# Design review: a minibinder against a GYD domain-containing protein

The target is a GYD domain-containing protein from a Deltaproteobacteria bacterium.

Target sequence: MIQINNAKLLKGYDHWKNEFEKESNIQMRERAGIKVLAYGWNEERERMYSVVEIESPESVKQVLMSPEGMQAIQDAGVDMTSMEMIPLT

Starting binder: SGKSKKEQLEDFIKKLKKVYKDDPKIYKKAKKIAELAANGKLKFDEDEEEEVKNIFQNIRKKVIEAGEFDEDFRNIYFQLTFQFFLVKLERFLQ

The predicted pose of the binder on its target:
Amino acid sequence: MIQINNAKLLKGYDHWKNEFEKESNIQMRERAGIKVLAYGWNEERERMYSVVEIESPESVKQVLMSPEGMQAIQDAGVDMTSMEMIPLT
Amino acid sequence: SGKSKKEQLEDFIKKLKKVYKDDPKIYKKAKKIAELAANGKLKFDEDEEEEVKNIFQNIRKKVIEAGEFDEDFRNIYFQLTFQFFLVKLERFLQ
């Protein structure tokens, strides 16, 4: 499944990008079966966008519910009330 | 701090009571949503999603305006809004 994720950021895009590109976060996404196809900042909407392919929804859910997964998202500064997930066929 | 998760939620709710002292109906709803989220029991359909989102965003706004949005509050607020996100994620992934 391919989806577009987008959200507002509480700590800015440069901070989010630095966290997103950390080796520990890359490995966490690989364990969850998340393949990152693209990511970036939309200046007009003031939102981060990422395009991902998800191999295992259950593995993604388990990683996101783990203390490590939750901490990684919090450290990246994602505004969870703003998060949108848009499926692509 | 060495506070339990239950004690941290109680402190969070005390701040809600403070910032909503003039709005008891809003306090009651915000408290209910926070308690459901904290216990992993938060549920809402697509028609209810915007209302739940607005409740969390108003909590943040009111607590920031009151000068009460400290690190402990922010940590619980993130955990609760993460539960909001998980409800959306589960629906999306099904």
């Amino acid at each position: 499944m391919i989806q577009i994720n987008n959200a507002k950021l509480l700590k800015g895009y440069d901070h989010w990008k630095n966290e997103f590109e950390k080796e520990s976060n890359i490995q966490m996404r690989e364990r969850a079966g998340i393949k990152v196809l693209a990511y970036g900042w939309n200046e007009e909407r003031e939102r981060m966008y990422s395009v991902v392919e998800i191999e295992s929804p259950e593995s993604v859910k388990q990683v996101l519910m783990s203390p490590e997964g939750m901490q990684a998202i919090q450290d990246a500064g994602v505004d969870m009330t703003s998060m949108e997930m848009i499926p692509l066929t | 701090s060495g506070k339990s998760k239950k004690e941290q939620l109680e402190d969070f709710i005390k701040k809600l009571k403070k910032v909503y002292k003039d709005d008891p109906k809003i306090y009651k709803k915000a408290k209910k949503i926070a308690e459901l989220a904290a216990n992993g029991k938060l549920k809402f359909d697509e028609d209810e999603e915007e209302e739940v989102k607005n409740i969390f965003q108003n909590i943040r706004k009111k607590v920031i305006e009151a000068g009460e949005f400290d690190e402990d509050f922010r940590n619980i607020y993130f955990q609760l809004t993460f539960q909001f996100f998980l409800v959306k994620l589960e629906r999306f992934l099904q």

All structures and binding outcomes here are computed predictions, with no measurement behind them.

Variant 1. L89->I edits a residue in the binder's fourth helix that rests against target M85. The edit likely disfavors complex formation, so the starting design stays the parent. Isoleucine still reaches M85, and binder R74 picks up target K11, but binder F92 loses target Q3 and binder L93 loses target P57. Branching closer to the backbone may shift how this end of the helix sits.

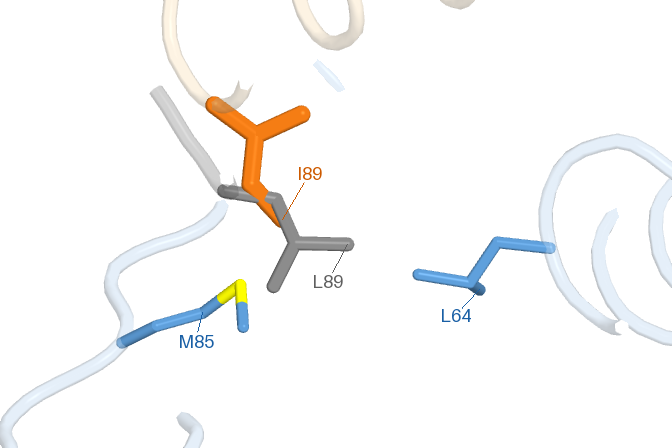
L89->I beside target L64 and M85, with the old side chain gray, the new one orange and target residues blue. Throughout, dashed lines are the polar contacts of just the one model drawn; the discussion ignores those that don't recur across predictions.

Variant 2. K88->M + F92->S changes a lysine that hydrogen-bonds to the backbone of target M83 and a ring that covers target M1, Q3, M85 and P87. This variant is predicted to bind more loosely than the parent. Neither new residue holds a steady contact. Binder F69 gains target L10, but binder Q57 loses its hydrogen bond to target T81, and binder F85 and L89 slip off target M83 and M85, respectively. Either edit could be responsible.

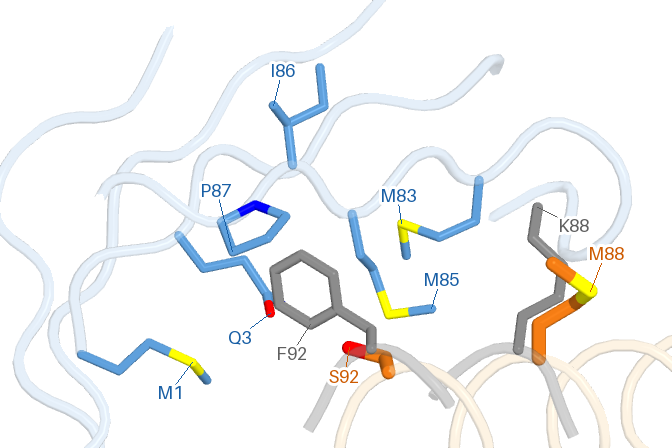
K88->M + F92->S with target M1, Q3, M83, M85, I86 and P87.

Variant 3. K88->L edits only the lysine bonded to the target M83 backbone. Against the target, it makes for a worse predicted binder. Leucine finds no lasting contact. Like methionine, it has no side-chain donor to offer a backbone carbonyl, which suggests that the lysine's polar tip is what counts here.

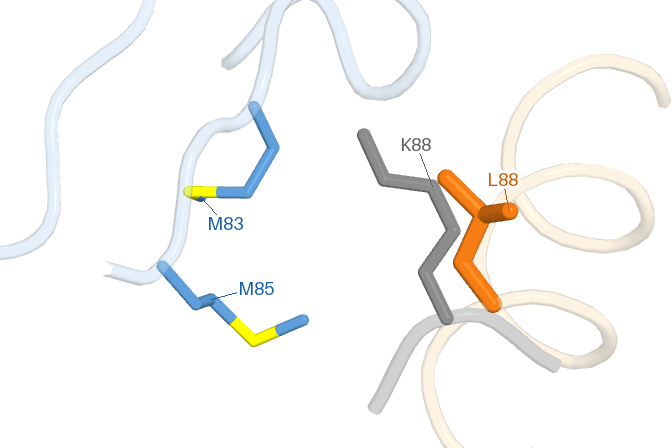
K88->L with target M83 and M85.

Variant 4. Q57->L, in the binder's third helix, replaces a glutamine that both hydrogen-bonds to and lies against target T81. Of the two designs, the better predicted binder is the variant, which becomes the parent. Leucine gives up the hydrogen bond and only grazes T81, so the contacts do not explain the gain.

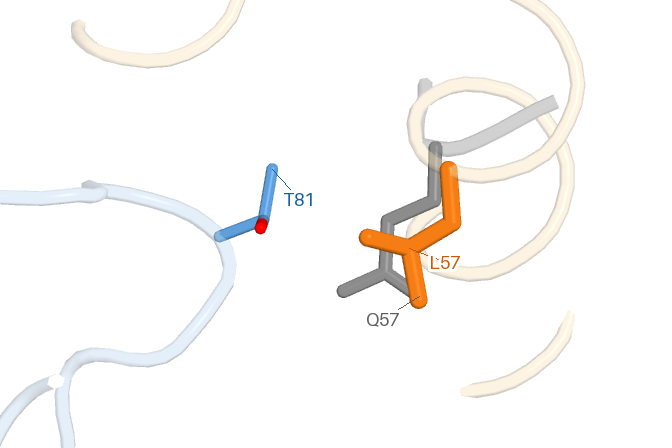
Q57->L with target T81.

Variant 5. F78->H changes a fourth-helix ring that sits among target M70, I73, Q74 and M80. It likely disfavors complex formation strongly, and the parent stands. The variant cannot be placed on the target with confidence, so its contacts are unknown. A smaller, polar ring is plausibly a poor match for this mostly nonpolar patch.

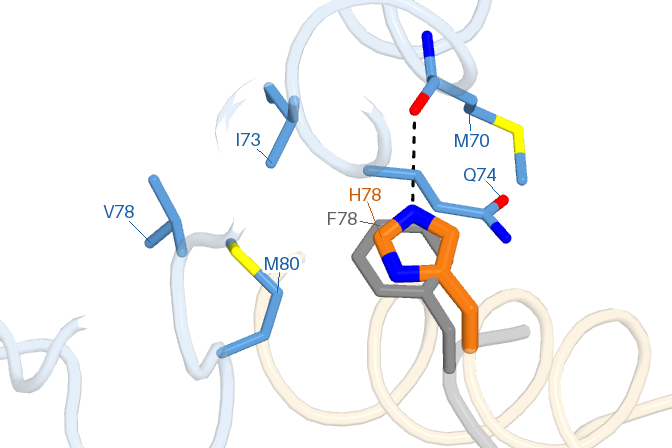
F78->H with target M70, I73, Q74, V78 and M80.

Variant 6. E90->D shortens an acidic fourth-helix residue that lies along target K61 and forms a salt bridge with it. The variant is predicted to bind more tightly and becomes the parent, carrying L57 and D90. Aspartate keeps the salt bridge without the packing. Elsewhere, a salt bridge from binder R60 to target D79 disappears, as does the contact of binder F82 with target I73. A shorter side chain may pair the charges with less flexibility to give up, though the contacts alone show no clear advantage.

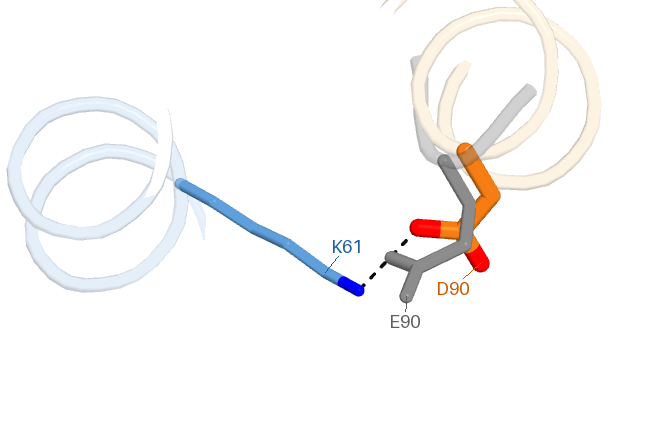
E90->D with target K61.

Variant 7. L57->Q + F69->V restores glutamine where the parent's leucine now rests on target T81, and shrinks a binder loop residue that has no steady target contact. The pair makes for a better predicted binder, so the parent now carries Q57, V69 and D90. Glutamine recovers its hydrogen bond to T81 and packs against it, while valine also stays clear of the target. Neither edit can take the credit alone, especially as leucine was preferred at position 57 in variant 4.

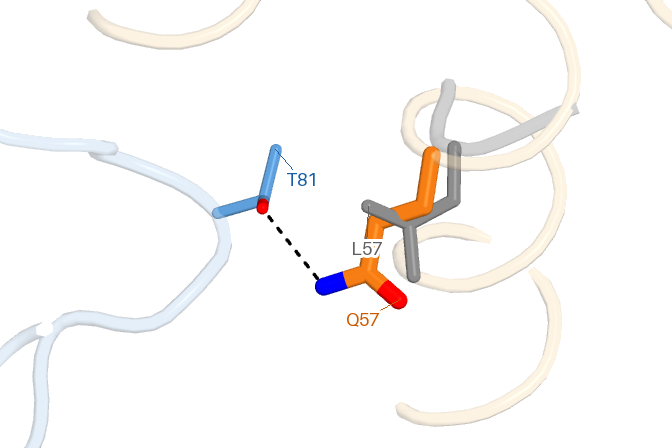
L57->Q with target T81.

Variant 8. F78->H is tried on this newer parent, where the phenylalanine still contacts target M70, I73, Q74 and M80. Of the two, the parent is by far the better predicted binder. This time histidine can be placed: it hydrogen-bonds to the M70 backbone and touches I73 and Q74, but no longer packs against either methionine. The new bond apparently cannot repay the lost nonpolar contact.

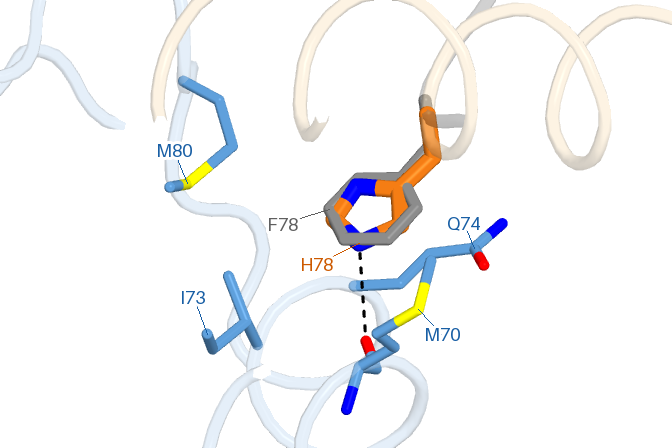
F78->H with target M70, I73, Q74 and M80.

Variant 9. F82->W + F84->L changes two fourth-helix rings, the first against target L64, M65, M70 and M80, the second against target T81. The pair likely disfavors complex formation strongly and is dropped. Tryptophan trades M65 for I73, leucine still touches T81, and binder L86 also loses target M65. The bulkier indole may push the helix away from M65, but the two edits are not separated.

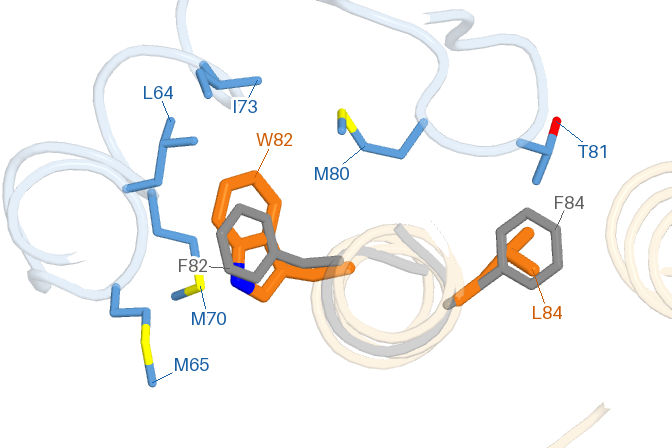
F82->W + F84->L with target L64, M65, M70, I73, M80 and T81.

Variant 10. F92->L edits the ring near the end of the fourth helix that spans M1, Q3, M85 and P87 on the target's strands. The variant is predicted to bind about as well as the parent, which is kept. Leucine holds M85 and P87 and lets go of M1 and Q3, suggesting that neither those lost contacts nor an aromatic ring is essential.

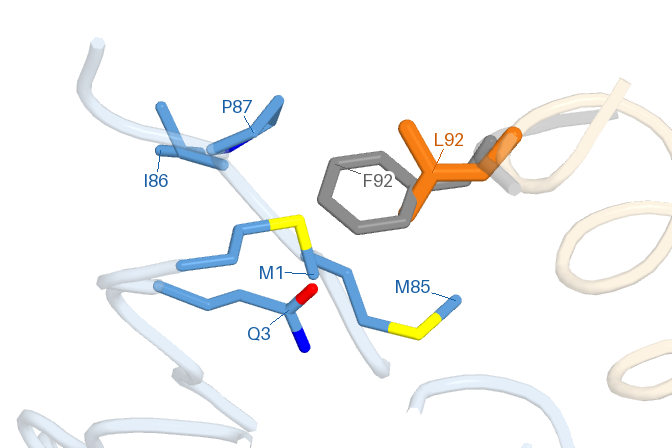
F92->L with target M1, Q3, M85, I86 and P87.

Variant 11. F92->W puts a larger ring at the same site over target M1, Q3, M85 and P87. It makes for a worse predicted binder. Tryptophan does the reverse of leucine, keeping M1 and Q3 while losing M85 and P87. Together, the two variants point to M85 and P87 as the more valuable partners.

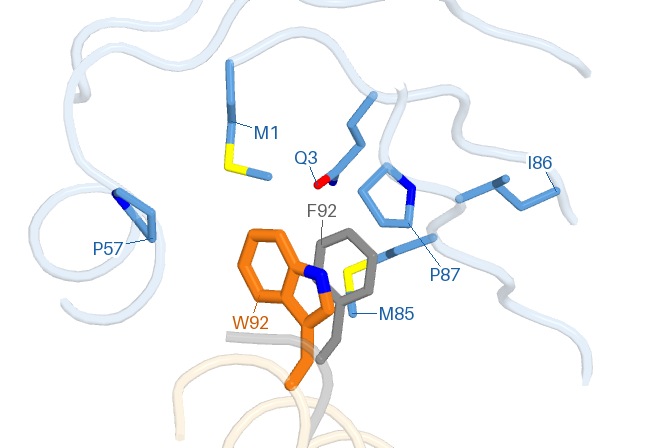
F92->W with target M1, Q3, P57, M85, I86 and P87.

Variant 12. F85->Y adds a hydroxyl to the fourth-helix ring nestled among target L64, M80, M83 and M85. Between parent and variant, the prediction favors the parent. Tyrosine touches the same residues, so the contacts do not account for the difference. One possibility is the cost of burying a hydroxyl with no hydrogen-bond partner.

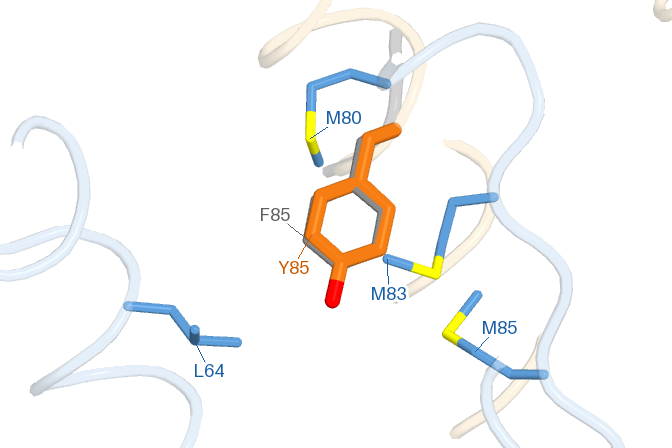
F85->Y with target L64, M80, M83 and M85.

Variant 13. F82->L shrinks the side chain that spans target L64, M65, M70 and M80. The edit likely disfavors complex formation. Leucine reaches only M70, so being hydrophobic does not seem to be enough. The position appears to need the breadth of a phenyl ring, which also lies well against flexible methionine side chains.

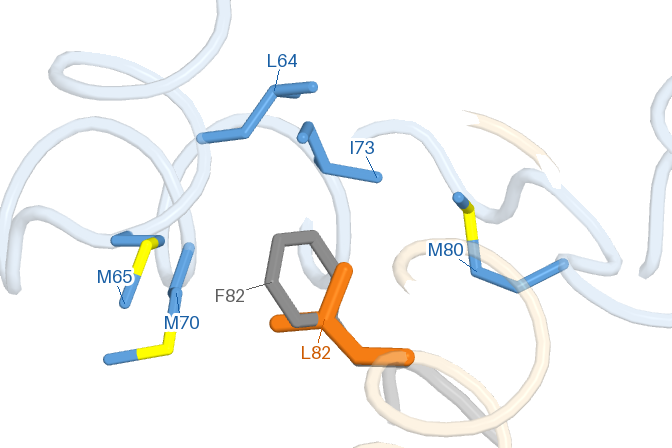
F82->L with target L64, M65, M70, I73 and M80.

Variant 14. Q57->S shortens the glutamine that bonds to and leans on target T81. This variant is predicted to bind more loosely than the parent. Serine makes no hydrogen bond and scarcely reaches T81. Leucine also lacked the bond yet fared well in variant 4, so side-chain length or helix stability may be the better explanation.

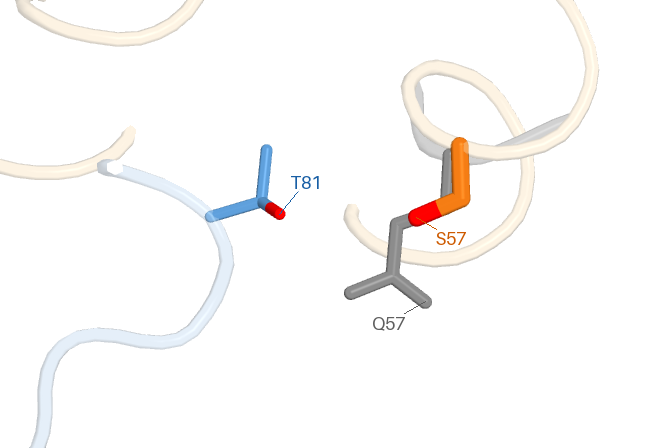
Q57->S with target T81.

Variant 15. F85->W + L86->E enlarges the ring among target L64, M80, M83 and M85 and places a charge on the neighboring residue, which touches target M65. The pair makes for a worse predicted binder. Tryptophan loses L64, and glutamate still lies against M65 without gaining a salt bridge. An oversized ring, a charge beside nonpolar surface, or both could be the cause.

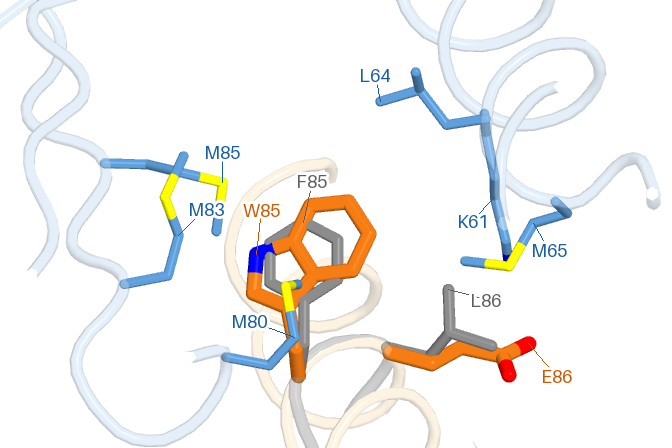
F85->W + L86->E with target K61, L64, M65, M80, M83 and M85.

Variant 16. F78->R + F92->L replaces the ring on target M70, I73, Q74 and M80 and the ring on target M1, Q3, M85 and P87. Of the two designs, the parent is the far better predicted binder. No reliable bound arrangement emerges for the variant. Since F92->L alone changes little, arginine is the likely cause, in keeping with histidine's poor showing on the same nonpolar patch.

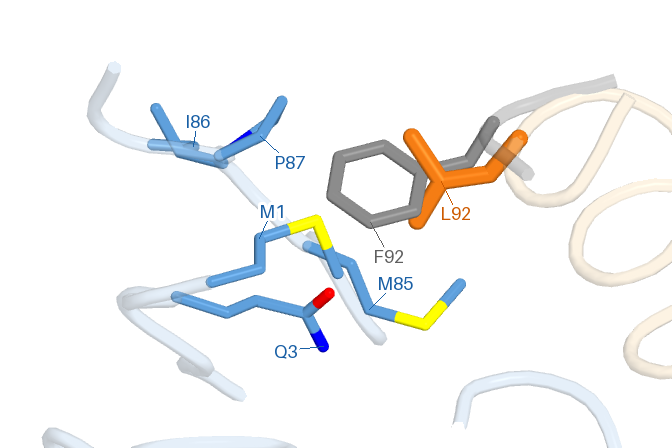
F92->L with target M1, Q3, M85, I86 and P87.

The best design overall is variant 7, which differs from the start by F69->V + E90->D. It is predicted to bind far better than the starting design, and its interface is modelled with confidence.

Final binder: SGKSKKEQLEDFIKKLKKVYKDDPKIYKKAKKIAELAANGKLKFDEDEEEEVKNIFQNIRKKVIEAGEVDEDFRNIYFQLTFQFFLVKLDRFLQ

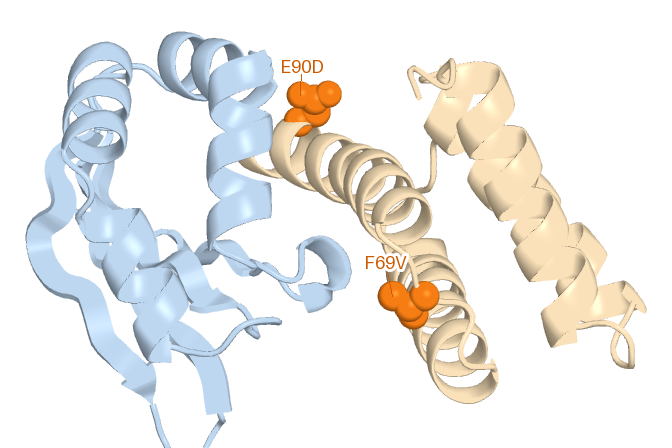
The final complex, with the target pale blue, the binder pale orange and the side chains that differ from the start as orange spheres.

The predictions favor a binder that lays a hydrophobic helix face across the target's methionine-rich surface. Phenylalanine is preferred at binder position 78 (against target M70, I73, Q74 and M80), at 82 (against target L64, M65, M70 and M80) and at 85 (against target L64, M80, M83 and M85). Binder position 89 favors leucine over isoleucine on target M85, and 92 takes phenylalanine or leucine reaching target M85 and P87.

Around that core, the predictions favor binder K88 for the target M83 backbone and a short acid, D90, for target K61. Binder position 57 does best with a longer side chain, glutamine or leucine, beside target T81. Binder V69 accompanies an improvement but is never tested alone, and the same lack of a separate test applies to binder F84 and L86.

The changes to avoid, by these predictions, are above all polar or charged residues at binder position 78, then a smaller side chain at 82 or 57, a hydroxyl at 85, and a nonpolar replacement for K88. Tryptophan is disfavored at 92 and, in paired edits, brings no predicted benefit at 82 or 85.